# Reading a nanobody interface on a DUF5615 protein

The starting design is a nanobody that sits mainly through its CDR3 loop, with help from CDR2, on a DUF5615 domain-containing protein from the Patescibacteria group.

Target: MVRKFHKHKLLLDEGVPVRSYFPILNSRFDVKHIVQDFKQVSLSDRQVHRFAAKHNRIVVTLNIKDFKSLSPTNKNTGVIGVSANLPNEQVDKKLTALLNKSSKKQLLGKLTVISGESQK

Starting nanobody: QVQLVESGGGLVQAGGSLTLSCVASGRALSIPSVGWFRQAPGKEREFVAAISKSGGSTNYADSVKGRFTISRDDAKNTVYLQMNSLKPEETAVYYCAARYGSSANRIERLYSYWGQGTQVTVSS

In silico complex, binder last:
Amino acid sequence: MVRKFHKHKLLLDEGVPVRSYFPILNSRFDVKHIVQDFKQVSLSDRQVHRFAAKHNRIVVTLNIKDFKSLSPTNKNTGVIGVSANLPNEQVDKKLTALLNKSSKKQLLGKLTVISGESQK
Amino acid sequence: QVQLVESGGGLVQAGGSLTLSCVASGRALSIPSVGWFRQAPGKEREFVAAISKSGGSTNYADSVKGRFTISRDDAKNTVYLQMNSLKPEETAVYYCAARYGSSANRIERLYSYWGQGTQVTVSS
Repeated sequence: MVRKFHKHKLLLDEGVPVRSYFPILNSRFDVKHIVQDFKQVSLSDRQVHRFAAKHNRIVVTLNIKDFKSLSPTNKNTGVIGVSANLPNEQVDKKLTALLNKSSKKQLLGKLTVISGESQK
Repeated sequence: QVQLVESGGGLVQAGGSLTLSCVASGRALSIPSVGWFRQAPGKEREFVAAISKSGGSTNYADSVKGRFTISRDDAKNTVYLQMNSLKPEETAVYYCAARYGSSANRIERLYSYWGQGTQVTVSS
């Protein structure tokens, strides 16, 4: 029996849309939503970060400022900040591209930001 | 999973009032944060009003402040939009939408669940 292996495991924070809005990401990686899949509601950012570390998942969040100080405090998880200004289709594509080219080591213990289009 | 059904749309004369209802169903613990959006013919869908999960916070588009009121009745799993002093340019399909997260957010793409919409027509 061959074990299914995903390069990355993600945890979408409560404020992020559910994983069906990210079909490319969801087809390539192990994506779970903290409410839809784990039934955890109203967790603080510190609690979300701790939960993600316990579950060996990388946090995806809109709450970039609040996670900036948390991200280096635990090397068993990482944080990817996403701008609320990006369409979900762009988030899907950009997040997938980032994860395709990144190792776990490059993401753990850090905040990586996916922002709006930088055309300059 | 959250399923949303709007009702209360119809034809009303300018200056009139209308109450829209959004009934939520599913296995969720309570109604999440709810927003109302509208789309007039030939226009992009736009934010109207939102109410937080707790009901303690609301957000309104500038064009409707003072005329529209959003409220929730968690016992009936229903969110209401009271629309007073309606204008012809407010003719649109009105959608209720729900998101996880506690805030009364105006950003459409953050809403995970959407109703089918209800038509509001304001005649001059």

Numbering runs sequentially along each chain, without an antibody scheme. Binder K53 in CDR2 hydrogen-bonds to target S42, while CDR3 spreads over target residues around E14–Y21, H33–V35, L62 and A84–N88. All structures and binding effects here come from computation, not measurement.

Each candidate carries a change to the binder and is compared with the parent, the best design so far.

## CDR3 near target E14, V18 and Y21

Problem: Binder G101 only grazes target E14. What does G101→A do?

Solution: The modelled interface deteriorates sharply, and no reliable pose emerges. Even a methyl group may crowd this spot, or the loop may need a backbone shape that only glycine adopts easily.

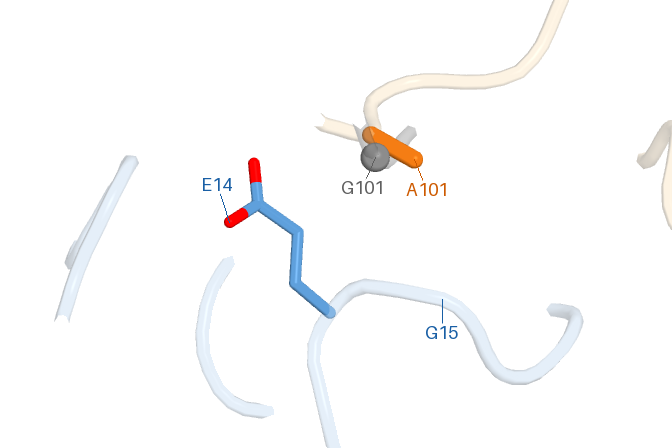
G101→A on the parent's pose near target E14 and G15, with the old side chain gray, the new one orange and target residues blue. Here and below, any dashes link polar atoms that lie close in one sampled model; the description keeps to bonds found in a majority of the models.

Problem: Binder Y100 rests against target E14, V18, H33 and V35. How does Y100→G fare?

Solution: It comes out far behind in the prediction, without a dependable pose. Removing the ring probably leaves this partly hydrophobic patch uncovered.

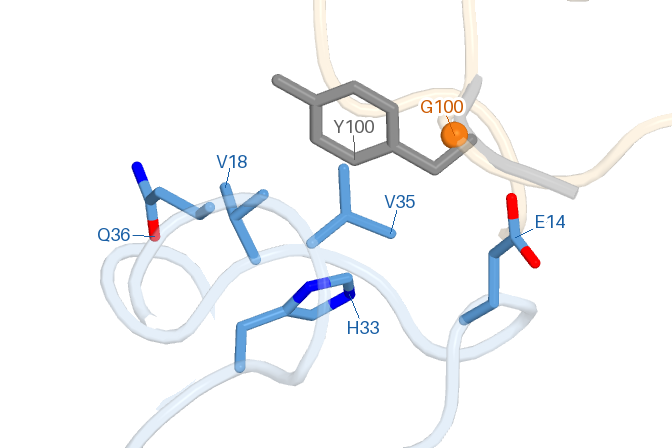
Y100→G on the parent's pose, with target E14, V18, H33, V35 and Q36.

Problem: Binder Y113 brushes target V18, Y21 and Q36. What follows from Y113→L?

Solution: The calculation strongly disfavors it and finds no convincing placement. Such light contacts hardly explain the loss; the tyrosine may support CDR3's own shape.

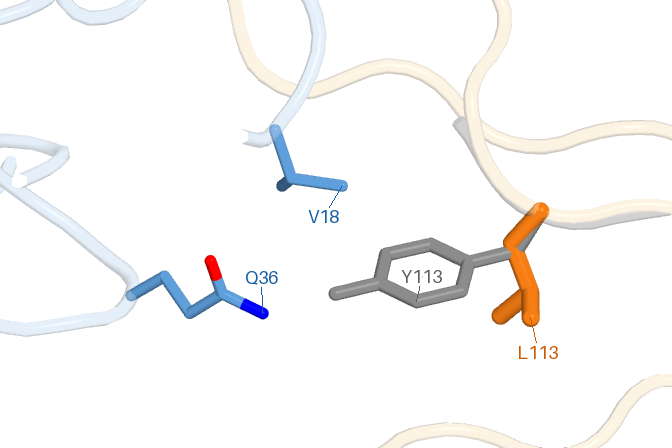
Y113→L on the parent's pose, beside target V18 and Q36.

Problem: Binder Y111 makes only glancing contact with target Y21. What happens with Y111→E?

Solution: The modelled interface deteriorates greatly, leaving the pose uncertain. Losing the ring, gaining a negative charge or both could be responsible.

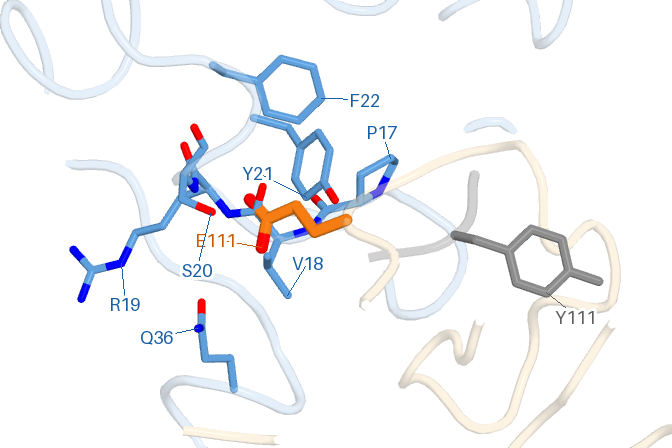
Y111→E on the parent's pose, with target P17 through F22 and Q36.

Problem: How does Y111→H compare, at that same light contact with target Y21?

Solution: The prediction is about level, so the parent stays. Binder H111 hydrogen-bonds through its backbone to target Y21, and binder G101 gains a backbone bond to target E14. Histidine's flat, mostly uncharged ring may stand in for tyrosine as glutamate cannot.

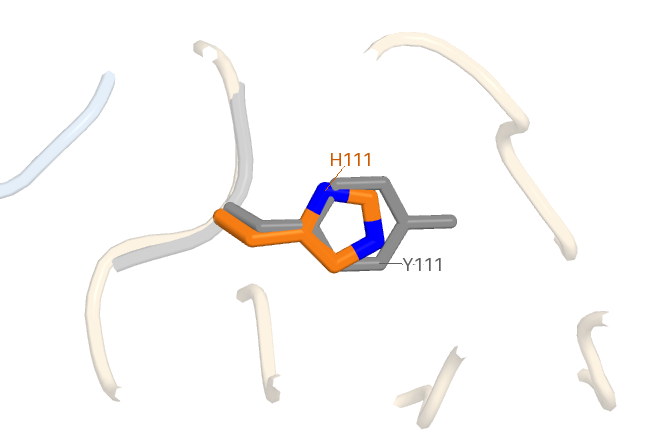
Y111→H, with no target residue near enough to draw.

Problem: Y100→W enlarges the binder ring lying on target E14, V18, H33 and V35. What results?

Solution: This candidate is heavily disfavored by the calculation and has no trustworthy pose. With glycine also failing, the patch seems to need a particular fit, which tryptophan may overfill.

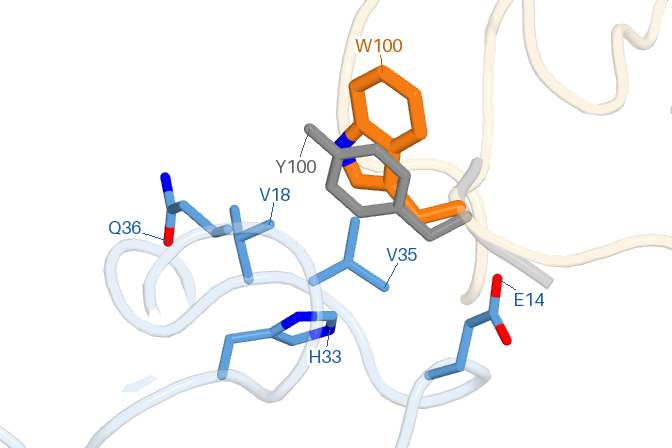
Y100→W on the parent's pose, with target E14, V18, H33, V35 and Q36.

## CDR3 near target L62 and A84–N88

Problem: Binder L110 nestles against target P17 and L62. What is the effect of L110→G?

Solution: The candidate falls far behind in the prediction, with its placement unresolved. Leucine likely shields these nonpolar residues from water, and glycine has no side chain to do so.

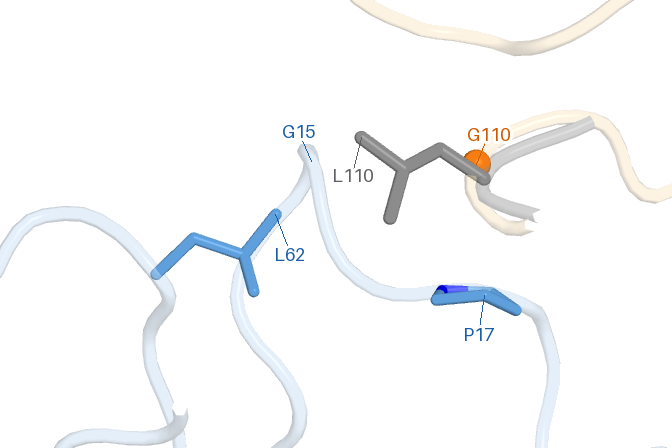
L110→G on the parent's pose, with target G15, P17 and L62.

Problem: Binder R109 hydrogen-bonds to the backbone of target A84, N85 and L86, lies against A84 and L86–N88, and bonds to N88 through its own backbone. How does R109→K fare?

Solution: Although the charge is kept, the modelled interface deteriorates severely and no firm pose remains. Lysine's single amino group probably cannot match the spread of hydrogen-bond donors on arginine's flat guanidinium group.

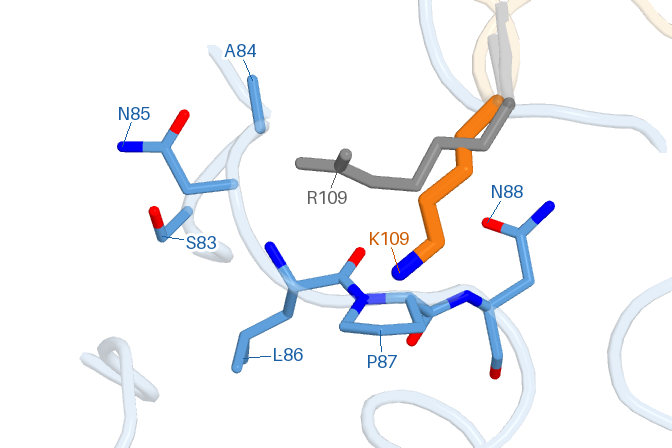
R109→K on the parent's pose, along target S83 through N88.

## CDR1

Problem: Binder P32 has no persistent contact with the target. What does P32→L do?

Solution: The modelled interface improves greatly, and this candidate becomes the parent. L32 makes no lasting contact either, but binder I31 now packs against target V41, binder K53 forms a salt bridge with target E14, and binder Y100 reaches target Q36. Replacing the rigid proline may let CDR1 and its neighbors settle closer to the target.

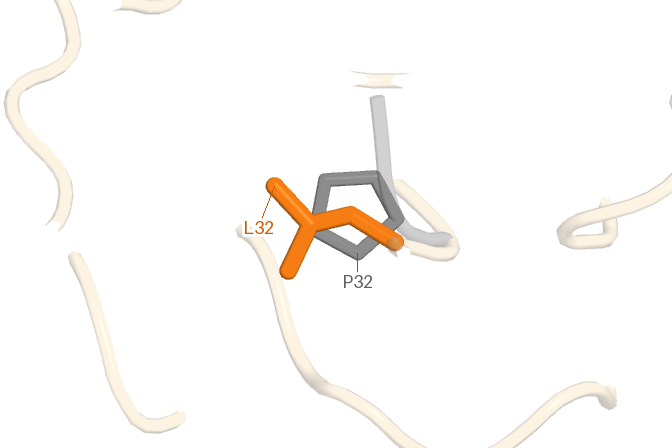
P32→L, with no target residue near enough to draw.

## CDR3 near target V18 and Q36

Problem: In the parent carrying L32, binder Y113 still skims target V18, Y21 and Q36. What comes of Y113→N?

Solution: It is strongly disfavored by the calculation, which yields no reliable pose. Both a polar and a nonpolar replacement have now failed, suggesting that the aromatic ring itself matters.

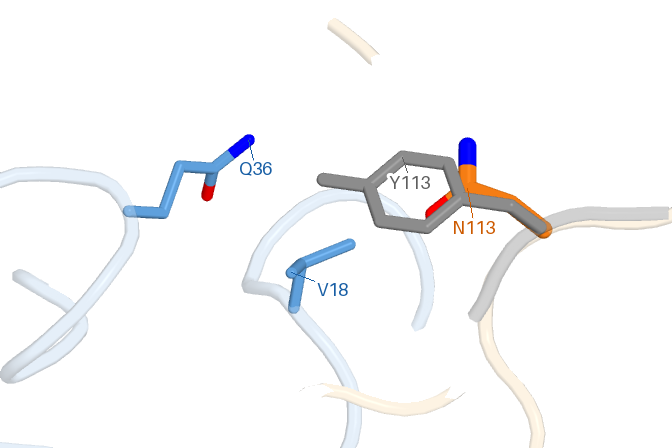
Y113→N on the parent's pose, beside target V18 and Q36.

Problem: Binder Y100 now covers target V18, H33, V35 and Q36. What happens with Y100→H?

Solution: The candidate comes out far behind in the prediction. The nanobody takes a different pose, with H100 hydrogen-bonding to the backbone of target S42 and lying against S42, L43 and S44. The smaller, more polar ring apparently cannot hold the original patch.

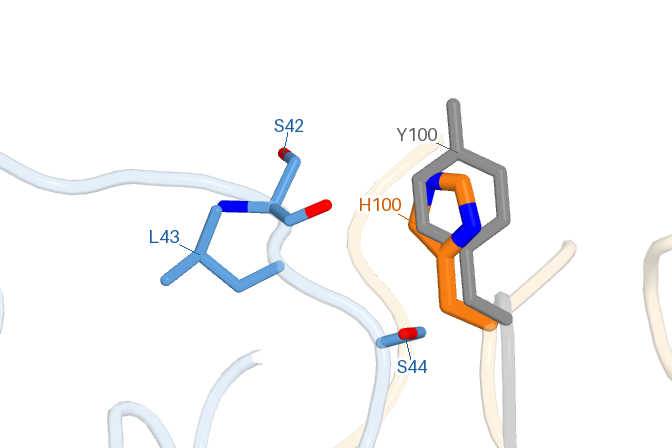
Y100→H beside target S42, L43 and S44, with the parent laid onto the candidate's pose.

## CDR3 at the target A84–N88 backbone

Problem: Binder R109 now bonds to the backbone of target A84 and L86, packs against L86 and P87, and keeps its backbone bond to N88. What does R109→H do?

Solution: The modelled interface deteriorates markedly, with no dependable pose. Histidine can donate hydrogen bonds but is probably too short to reach the same backbone oxygens.

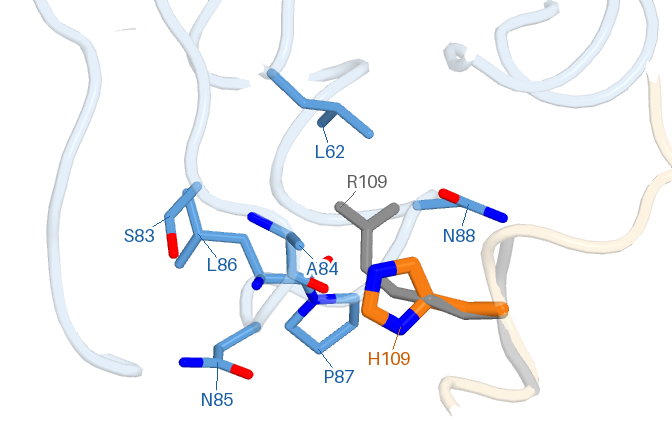
R109→H on the parent's pose, with target L62 and S83 through N88.

Problem: R109→M puts a long, nonpolar side chain at those same target contacts. How does it compare?

Solution: Methionine lands far behind in the prediction, again without a settled pose. Its side chain cannot donate hydrogen bonds, so the substitutions together suggest a need for both arginine's reach and its donors.

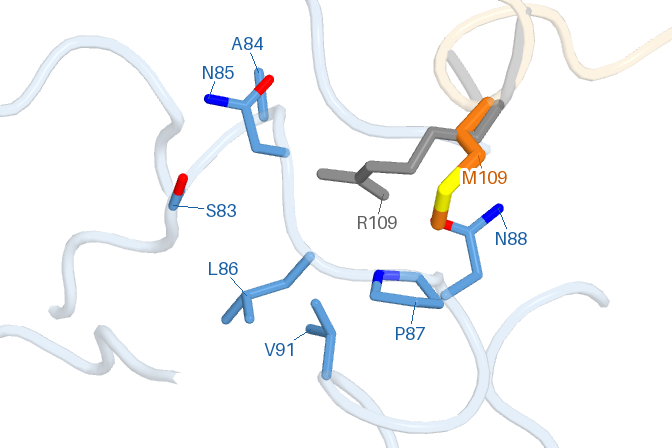
R109→M on the parent's pose, with target S83 through N88 and V91.

## CDR3 near target E14 and G15

Problem: Binder R99 hydrogen-bonds to the backbone of target G15. What follows from R99→N?

Solution: The modelled interface is essentially unchanged, and the parent is kept. N99 only brushes target E14 and G15, so arginine's bond appears dispensable.

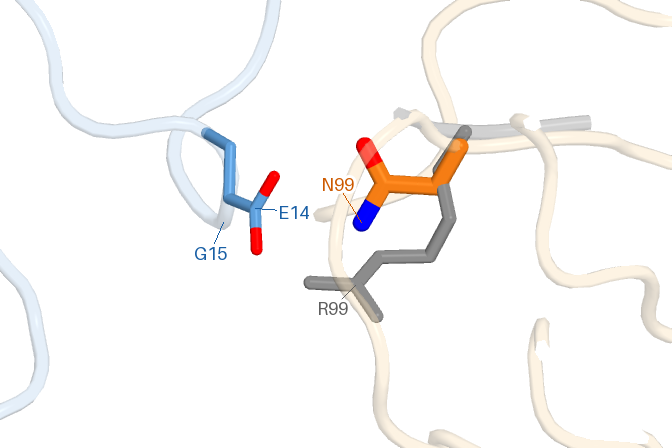
R99→N beside target E14 and G15.

Problem: Binder G101 lightly touches target E14 and G15. How does G101→D fare?

Solution: The calculation disfavors it by a wide margin and gives no credible pose. As with alanine, lost space or backbone freedom is the likely cause; repulsion from target E14 could add to it.

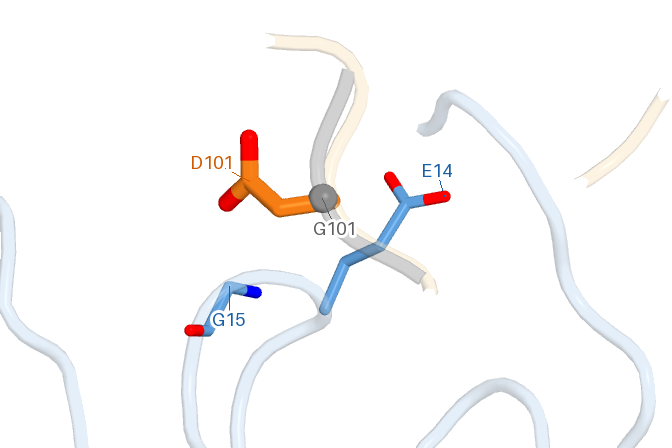
G101→D on the parent's pose, beside target E14 and G15.

Problem: R99→D replaces the binder side chain that bonds to the backbone of target G15. What results?

Solution: The modelled interface deteriorates steeply, and the pose becomes uncertain. Similarly sized asparagine was tolerated, which points to aspartate's negative charge near target E14.

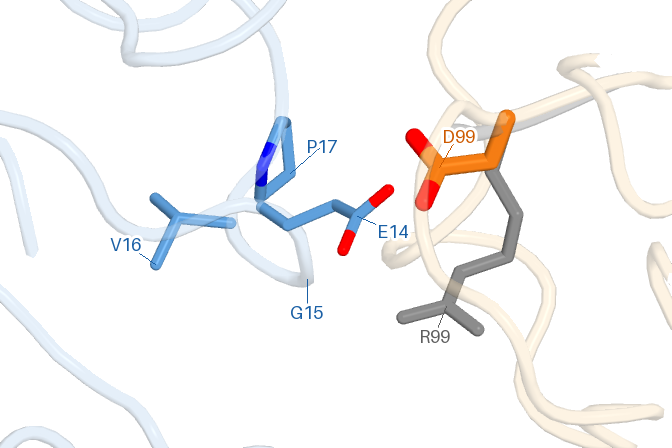
R99→D on the parent's pose, with target E14 through P17.

## CDR3 near target A84 and N85

Problem: Binder I107 just grazes target A84 and N85. What does I107→L do?

Solution: It comes out ahead in the prediction and becomes the parent. L107 packs against target A84, although binder R109 loses its bond to target L86 and its packing on L86 and P87. Leucine branches farther from the backbone than isoleucine, which may suit A84 well enough to outweigh those losses.

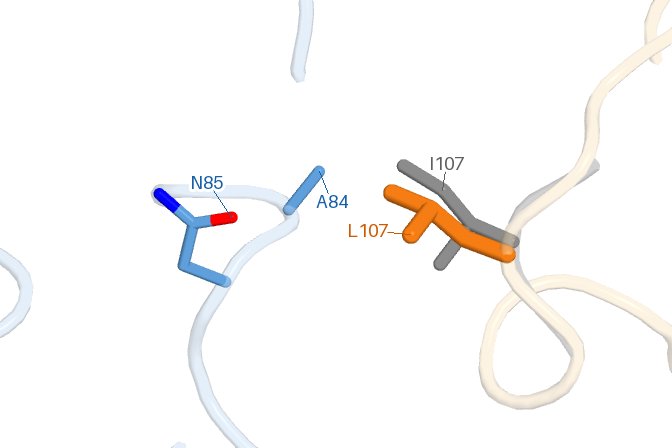
I107→L beside target A84 and N85.

## The whole interface

The best design carries P32→L/I107→L. It has a confidently modelled interface and is strongly favored over the start by the calculation.

Final nanobody: QVQLVESGGGLVQAGGSLTLSCVASGRALSILSVGWFRQAPGKEREFVAAISKSGGSTNYADSVKGRFTISRDDAKNTVYLQMNSLKPEETAVYYCAARYGSSANRLERLYSYWGQGTQVTVSS

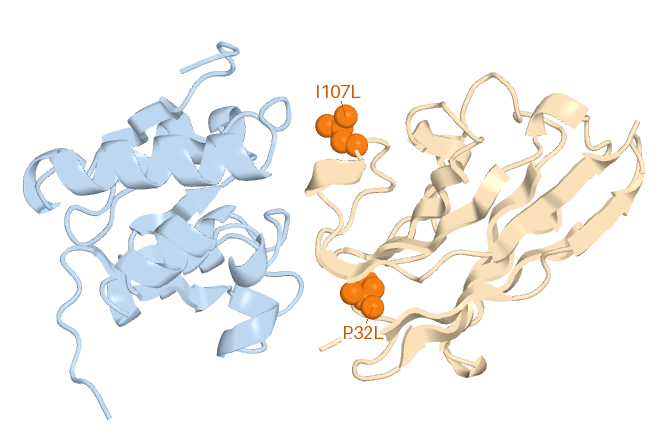
The final complex, with the target pale blue, the binder pale orange and the changed side chains as orange spheres.

For this target, the predictions favor tyrosine at binder 100, covering target V18, H33, V35 and Q36, and arginine at 109, bonding to the target backbone at A84. They favor glycine at 101, whose backbone bonds to target E14 in the final model, and leucines at 107 and 110, against target A84 and L62. Tyrosine at 113 and leucine at 32 also matter, probably by shaping the loops.

Binder I31 on target V41, K53 at target E14 and S42, and S112 at target V18 and Y21 complete the modelled interface, though none was varied. Binder position 99 tolerates asparagine, and 111 tolerates histidine.

The predictions argue against acidic residues at binder 99, 101 and 111, even a small side chain at 101, stripping the side chain from 110, and every tested substitute for Y100, R109 or Y113.